A binder at this site has to satisfy two kinds of chemistry at once: a largely nonpolar patch on the target's helices, and neighboring loops that expose acidic, basic and amide side chains. The target is an iron-sulphur-binding reductase from Flavobacteriales, possibly a single domain of it, and the binder is a nanobody. All structures and outcomes here are computed, with each mutation judged by comparing predicted interfaces rather than by experiment.

Target sequence: MSELIKVPTAAEFIAQGKTPEVLFWVGCSGSFDDRSKKITKAFVKLLNKAGVEFAVLGAEESCTGDPAKRAGNEFLFQMQAMMNIEVLNGYEIKKIVTACPHCFNTLKNEYPELGGNYEVIHHTSFLKDLIANGKLTISGGKFKGKKSLITILVI

Starting nanobody: QVQLVETGGGLVQAGGSLRLSCAASGNTSSITRMGWYRQAPGKQRELVAAILSVGTRIYADSVQGRFTISRDNAKNAVYLQMNSLTPEDTAVYFCNAFRQSPYDPYLDYDYWGQGTQVTVSS

The predicted pose of the binder on its target:
């Protein structure tokens, strides 16, 4: 079954007089390995299947500033973070989902001190909510034992 | 509170050009997006163009390639250069500024100017 993957941008939403339900934050370093790319692609396919009106920043997404902060460069971190916050607020973003643990922590725990207050959700928690709300179903398989949600995403 | 003042409207023949200006004053430090909307008689207000504080420009499909939005950060002003005007562009054009509360992300403010009439004769 070959279906087109839809990855709309926040700018496209604004151009149509709309705002997205959730922003998918892809990650500041892109993909460092093939597993990260597979997880991202699988997640987008699940969002499309569930009918979630999500957006990405695309080319306007930049590094969260986490590497600068870990290196002790607080000034660079704050400049990078404030740029992202201005973009996010310009698009009226309230809710952010991401699969990147470093991005999750930075967006959730560091950005509020700089005025960037978002409901930040790990992608596995977001998928659990979609299943609980009936927007996704686990079909053809069994969710037995304590298997990871990553296994579900690959399917 | 933010005050928005539009200038530059008027009557122009089809194929002509106009330049709208909007100056913002007051508490402007939290403005993250400014733009232009328009409303023709009997129609809903619609986006024309927007510019984010970071410089990203966004256009409605109907004006893409004909209109250009720009800003002057020192003056807190935005401009709309409108080229190749048609009678379908006739409307009241409103300046808009969007501000999000730095303390409550679910508390948003939209500010609107009084509007300026643009009339394109055939």
């Amino acid at each position: 079954m070959s279906e087109l993957i839809k990855v709309p941008t926040a700018a496209e939403f604004i151009a149509q007089g709309k705002t997205p339900e959730v922003l998918f934050w892809v990650g500041c370093s892109g993909s460092f390995d093939d597993r990260s790319k597979k997880i991202t692609k699988a997640f987008v396919k699940l969002l499309n299947k569930a009918g979630v009106e999500f957006a990405v920043l695309g080319a306007e997404e930049s590094c969260t500033g986490d590497p600068a902060k870990r290196a002790g460069n607080e000034f660079l971190f704050q400049m990078q973070a404030m740029m992202n916050i201005e973009v996010l607020n310009g698009y009226e973003i309230k809710k952010i989902v991401t699969a990147c643990p470093h991005c999750f922590n930075t967006l959730k725990n560091e950005y509020p001190e700089l005025g960037g207050n978002y409901e930040v959700i790990h992608h596995t928690s977001f998928l659990k909510d979609l299943i609980a709300n009936g927007k996704l179903t686990i079909s053809g398989g069994k969710f037995k034992g304590k298997k990871s949600l990553i296994t579900i995403l690959v399917i | 509170q933010v005050q928005l003042v539009e200038t530059g409207g008027g009557l122009v023949q089809a194929g002509g050009s106009l330049r709208l200006s909007c100056a913002a004053s007051g508490n402007t430090s939290s403005i993250t997006r400014m733009g232009w909307y328009r409303q023709a008689p009997g129609k809903q207000r619609e986006l024309v163009a927007a510019i984010l504080s970071v410089g990203t420009r966004i256009y409605a499909d109907s004006v893409q390639g004909r209109f250009t939005i720009s800003r002057d950060n020192a003056k807190n002003a935005v401009y709309l250069q409108m080229n190749s005007l048609t009678p379908e562009d006739t409307a009241v054009y409103f300046c808009n500024a969007f501000r999000q509360s730095p303390y409550d992300p679910y508390l948003d403010y939209d500010y609107w100017g009084q509007g300026t009439q643009v009339t394109v004769s055939s």

Residues are numbered sequentially along each chain, not by an antibody scheme. At the start, the nanobody's framework and CDR2 cover the helical patch, while CDR1 and CDR3 meet the target from Asn89 to Lys94, with CDR3 extending to Asn117 and Glu119. Each design adds one mutation to the best so far, called the working design.

With serine in place of Thr32 in CDR1, the nanobody is more likely to bind, by the model. Both side chains rest against the target's Asn89, so this contact does not explain the gain. Serine keeps the hydroxyl and drops a methyl group, which may ease the fit. Ser32 enters the working design.

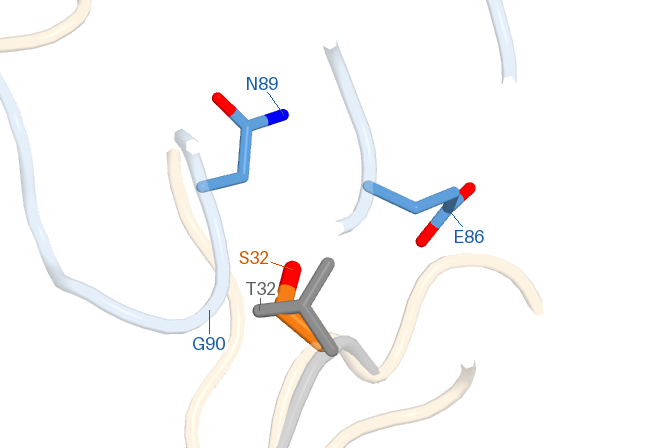
Serine in place of Thr32 near the target's Glu86, Asn89 and Gly90, with the old side chain gray, the new one orange and target residues blue. Each close-up shows one of several predicted models, with close polar atoms joined by dashes; the description keeps to bonds found in a majority of the models.

Leucine in place of Phe98 in CDR3 is computed to be unfavorable. Leucine still touches the target's Glu92, as the ring did, but hydrogen bonds disappear elsewhere in CDR3: from Gln100 to the backbone of the target's Ile93, and from Tyr106 to its Glu119. A flat ring may support the loop better than a branched side chain does. Phe98 stays.

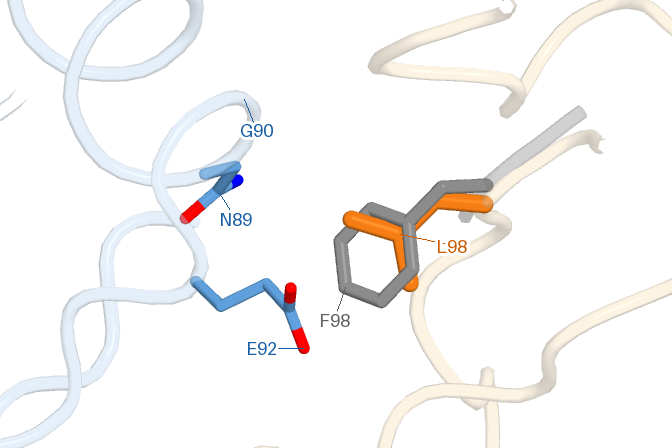
Leucine in place of Phe98, with the target's Asn89, Gly90 and Glu92.

Leucine in place of Tyr106, further along CDR3, makes binding less likely in the model. Tyrosine lies against the target's Lys94 and hydrogen-bonds to its Glu119. Leucine, shorter and without a hydroxyl, keeps no stable contact with the target, and the mutation is dropped.

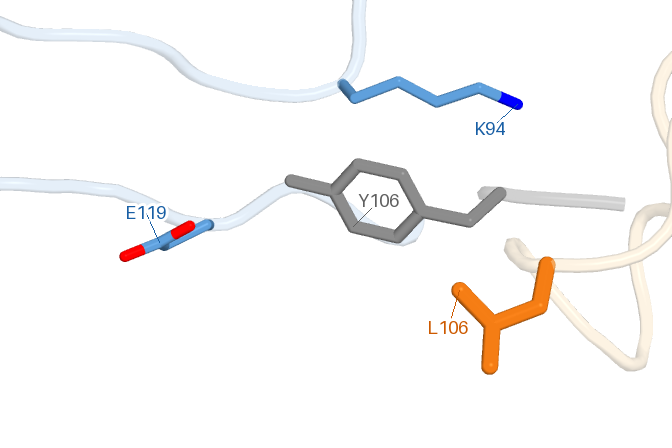
Leucine in place of Tyr106, with the target's Lys94 and Glu119.

Tryptophan in place of Gln100 in CDR3 is computed to be highly unfavorable. Glutamine fits against the target's Asn89 and hydrogen-bonds to the Ile93 backbone, whereas the mutant cannot be placed reliably on the target. The rigid indole is probably too bulky for a space that suits a slender, polar side chain. Gln100 is retained.

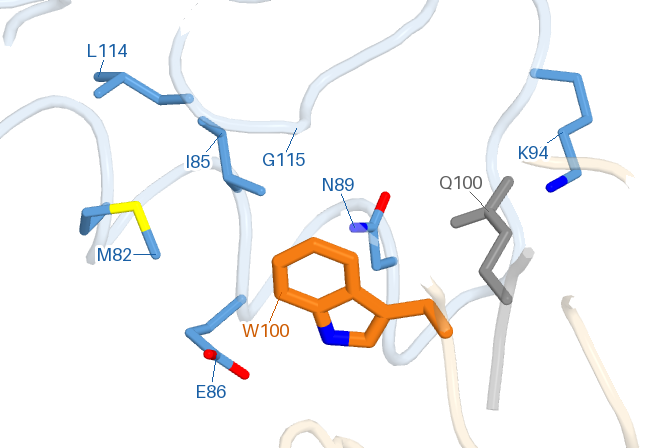
Tryptophan in place of Gln100, with target residues including Glu86, Asn89, Lys94 and Leu114.

A design with serine in place of Tyr106 is less likely to bind, by the model. The tyrosine's contacts with the target's Lys94 and Glu119 vanish, and the neighboring Pro105 loses its hold on Lys94 and Asn117. The nanobody's Asp108 also no longer sits near the like-charged Glu92, but any relief is evidently insufficient. A hydroxyl apparently needs the ring's reach to be useful here, and tyrosine stays.

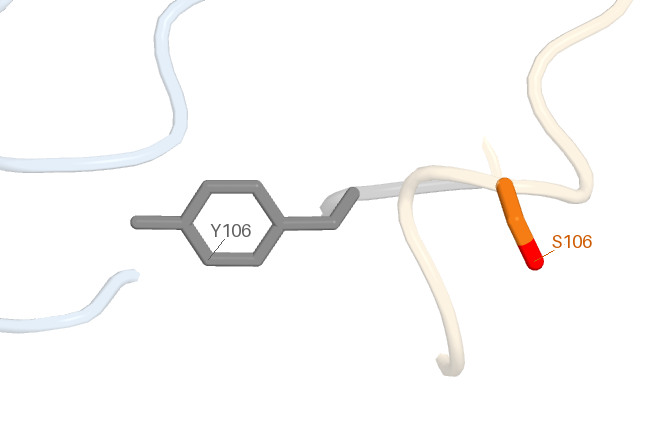
Serine in place of Tyr106, with the old binder laid onto the new pose and no target residue close enough to be drawn.

Threonine in place of Pro105 in CDR3 leaves the nanobody much less likely to bind, by the model. Like proline, threonine touches the target's Asn117 and makes a backbone hydrogen bond to Lys94. The changes lie elsewhere: the Gln100 bond to Ile93 and the Tyr106 bond to Glu119 are lost, as is the close approach of Asp108 to Glu92. Proline restricts the backbone and may thereby hold the loop in shape. It is kept.

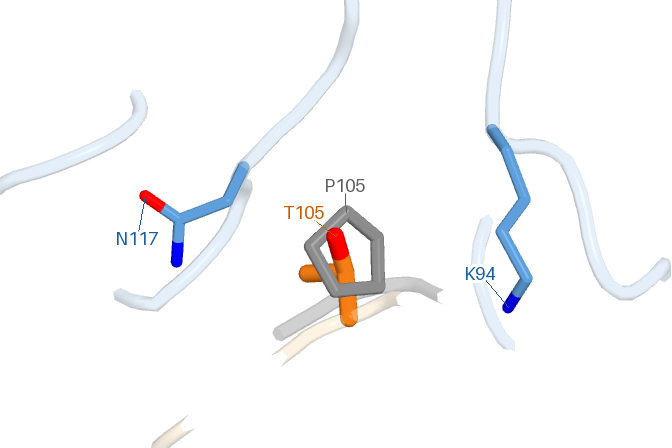
Threonine in place of Pro105, with the target's Lys94 and Asn117.

In CDR2, asparagine in place of Ile58 is computed to be strongly unfavorable. Isoleucine nestles against the target's Ile14, Ala15 and Tyr91, and with asparagine the model finds no dependable arrangement of the complex. An amide is probably a poor match for this nonpolar patch, where it would shed water with little in return. The working design is unchanged.

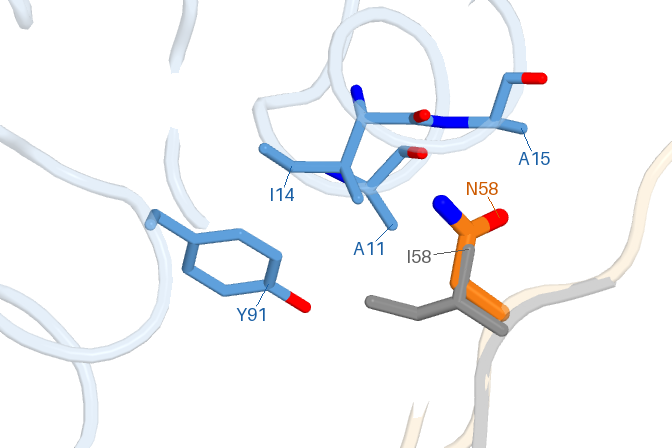
Asparagine in place of Ile58, laid onto the earlier design's pose, with the target's Ala11, Ile14, Ala15 and Tyr91.

The model makes binding far less likely with aspartate in place of Ser32. Serine sits against the target's Asn89, but the mutant's position on the target is uncertain. A carboxylate here would lie near the target's Glu86, so repulsion and the cost of burying a charge are plausible causes. Ser32 remains.

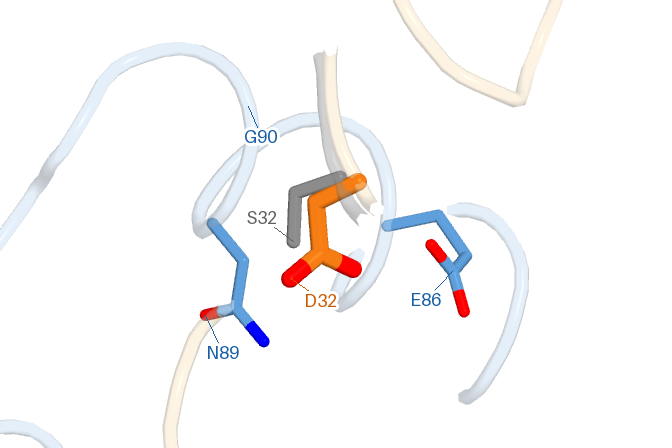
Aspartate in place of Ser32, laid onto the earlier design's pose, with the target's Glu86, Asn89 and Gly90.

Glutamine in place of Tyr106 is computed to be unfavorable. Although it can form hydrogen bonds, it takes over neither of tyrosine's contacts with the target's Lys94 and Glu119, and the Gln100 bond to Ile93 is also lost. Taken with leucine and serine, this suggests that the position needs a ring and a polar tip together. Tyr106 is kept.

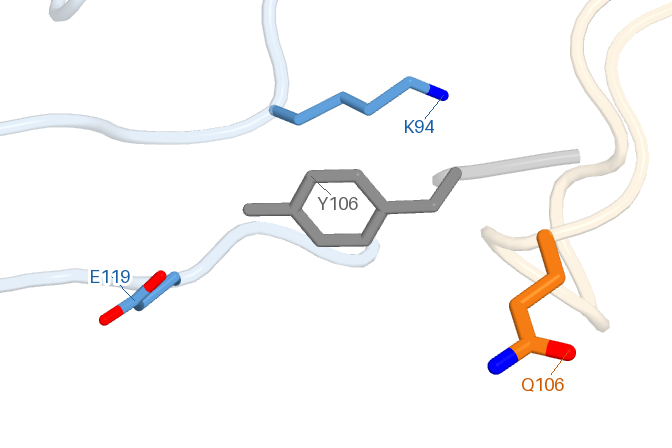
Glutamine in place of Tyr106, with the target's Lys94 and Glu119.

Phenylalanine in place of Ile58 makes the design much less likely to bind, by the model. Isoleucine's fit against the target's Ile14, Ala15 and Tyr91 gives way to a complex with no trustworthy pose. Nonpolar character alone seems insufficient, perhaps because the ring is too large or too flat for the space. The mutation is discarded.

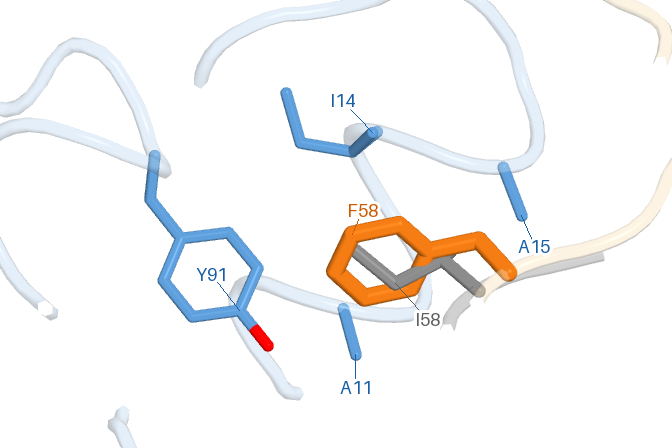
Phenylalanine in place of Ile58, with the target's Ala11, Ile14, Ala15 and Tyr91.

Glycine in place of Ile58 is computed to be very unfavorable. It removes the side chain that meets the target's helical patch, and the model again cannot settle on a complex. The polar, larger and smaller replacements together imply a need for both the greasiness and the shape of isoleucine, which stays.

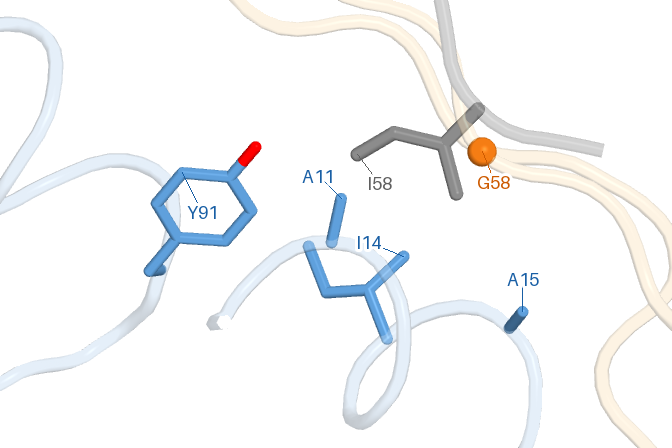
Glycine in place of Ile58, with the target's Ala11, Ile14, Ala15 and Tyr91.

With glutamine in place of Pro105, the nanobody is less likely to bind, by the model. Glutamine keeps the contact with the target's Asn117, adds one with Tyr118, and hydrogen-bonds to the backbone of Tyr118 and Glu119. However, proline's backbone bond to Lys94 goes, along with the same Gln100 and Tyr106 bonds lost with threonine. The new contacts may soften the cost of losing proline's rigidity without repaying it, and Pro105 remains.

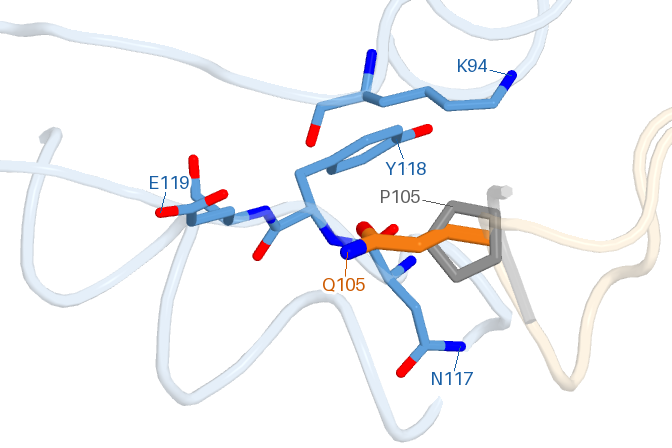
Glutamine in place of Pro105, with the target's Lys94, Asn117, Tyr118 and Glu119.

Tyrosine in place of Phe98 is computed to be favorable. The ring still lies against the target's Glu92, and the mutant gains a hydrogen bond to Lys94. The benefit likely comes from adding a hydroxyl within reach of a partner while preserving the aromatic shape. Tyr98 joins Ser32 in the working design.

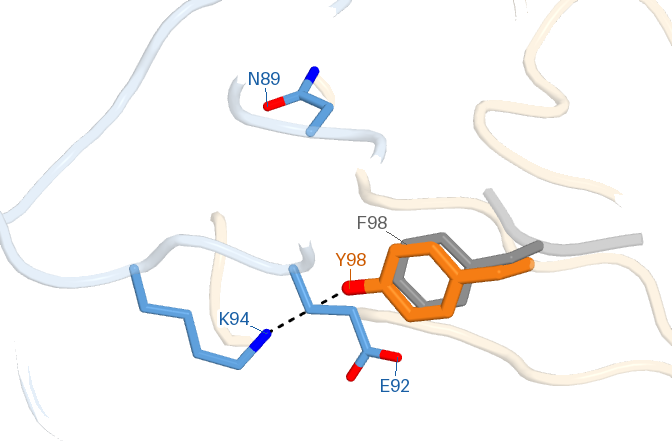
Tyrosine in place of Phe98, with the target's Asn89, Glu92 and Lys94.

Arginine in place of Tyr98 makes binding far less likely in the model. It forms a salt bridge with the target's Glu92 but gives up the ring's packing and the bond to Lys94. The nanobody's Arg33 also loses its hydrogen bond to the Gly90 backbone, and its Leu47 parts from Ala15. Arg33 already pairs with Glu92, so another positive charge may crowd it, and leucine has also suggested that a ring is preferred here. Tyr98 stays.

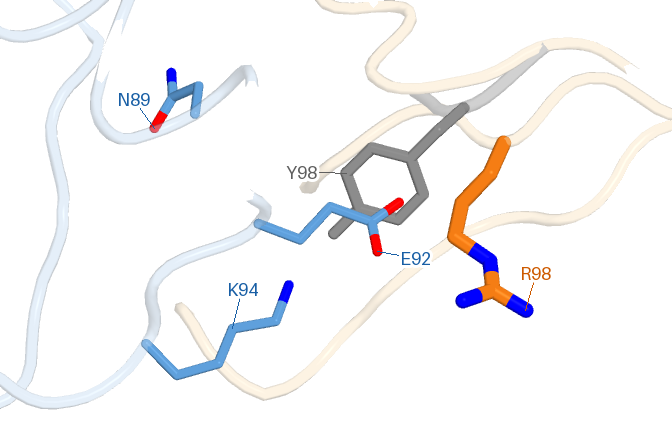
Arginine in place of Tyr98, with the target's Asn89, Glu92 and Lys94.

Histidine in place of Asp110 in CDR3 gives a design that is more likely to bind, by the model. Aspartate has no lasting contact with the target, whereas histidine hydrogen-bonds to its Glu92. Exchanging a negative charge for a hydrogen-bond donor plausibly suits this acidic neighbor. His110 is carried forward.

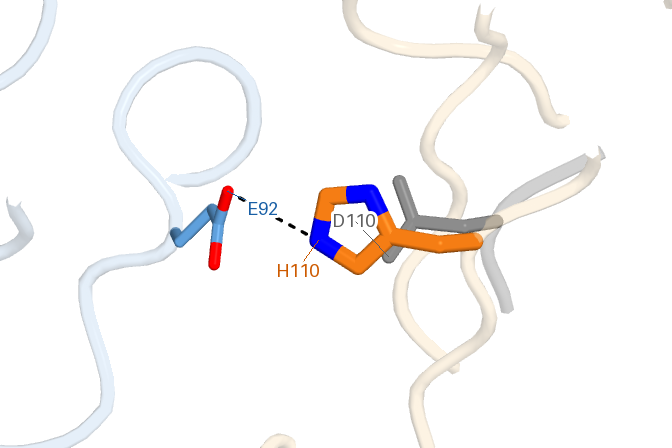
Histidine in place of Asp110, with the target's Glu92.

The best design overall combines Ser32, Tyr98 and His110. By the model, it is far more likely to bind than the starting nanobody, and its interface is predicted with confidence.

Final nanobody: QVQLVETGGGLVQAGGSLRLSCAASGNTSSISRMGWYRQAPGKQRELVAAILSVGTRIYADSVQGRFTISRDNAKNAVYLQMNSLTPEDTAVYFCNAYRQSPYDPYLDYHYWGQGTQVTVSS

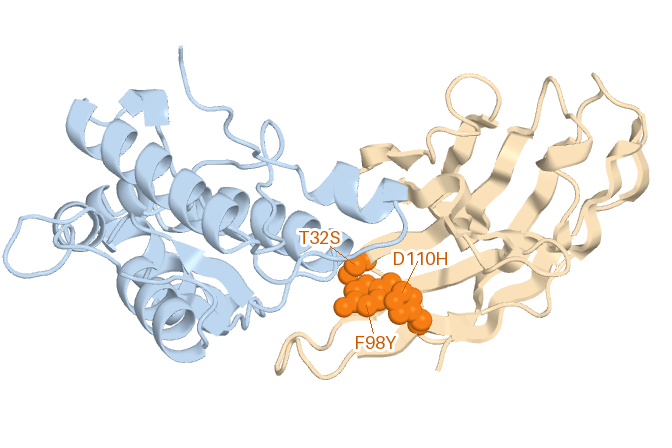
The final complex, with the target pale blue, the binder pale orange and the side chains that differ from the start as orange spheres.

Against this target, the predictions favor a closely fitted nonpolar contact beside well-placed hydrogen bonds. The target's Ile14, Ala15 and Tyr91 are best met by isoleucine at nanobody position 58, flanked by the untested Leu47 and Leu52. Near Asn89, the model prefers a small, neutral serine at 32 and a slender glutamine at 100. Around Glu92, Lys94 and Glu119, it favors tyrosines at 98 and 106, each offering a ring and a hydroxyl, with histidine at 110 and proline at 105, which probably shapes the loop. The salt bridges from Arg33 to Glu92 and from Asp108 to Lys94 are present in both the starting and final designs, though neither residue is varied.

The predictions argue against an acid at 32, a bulky ring at 100, a change of size or polarity at 58, and loss of the rings at 98, 105 or 106. They also discourage gaining a salt bridge or hydrogen bond at the expense of contacts made by the rest of the nanobody.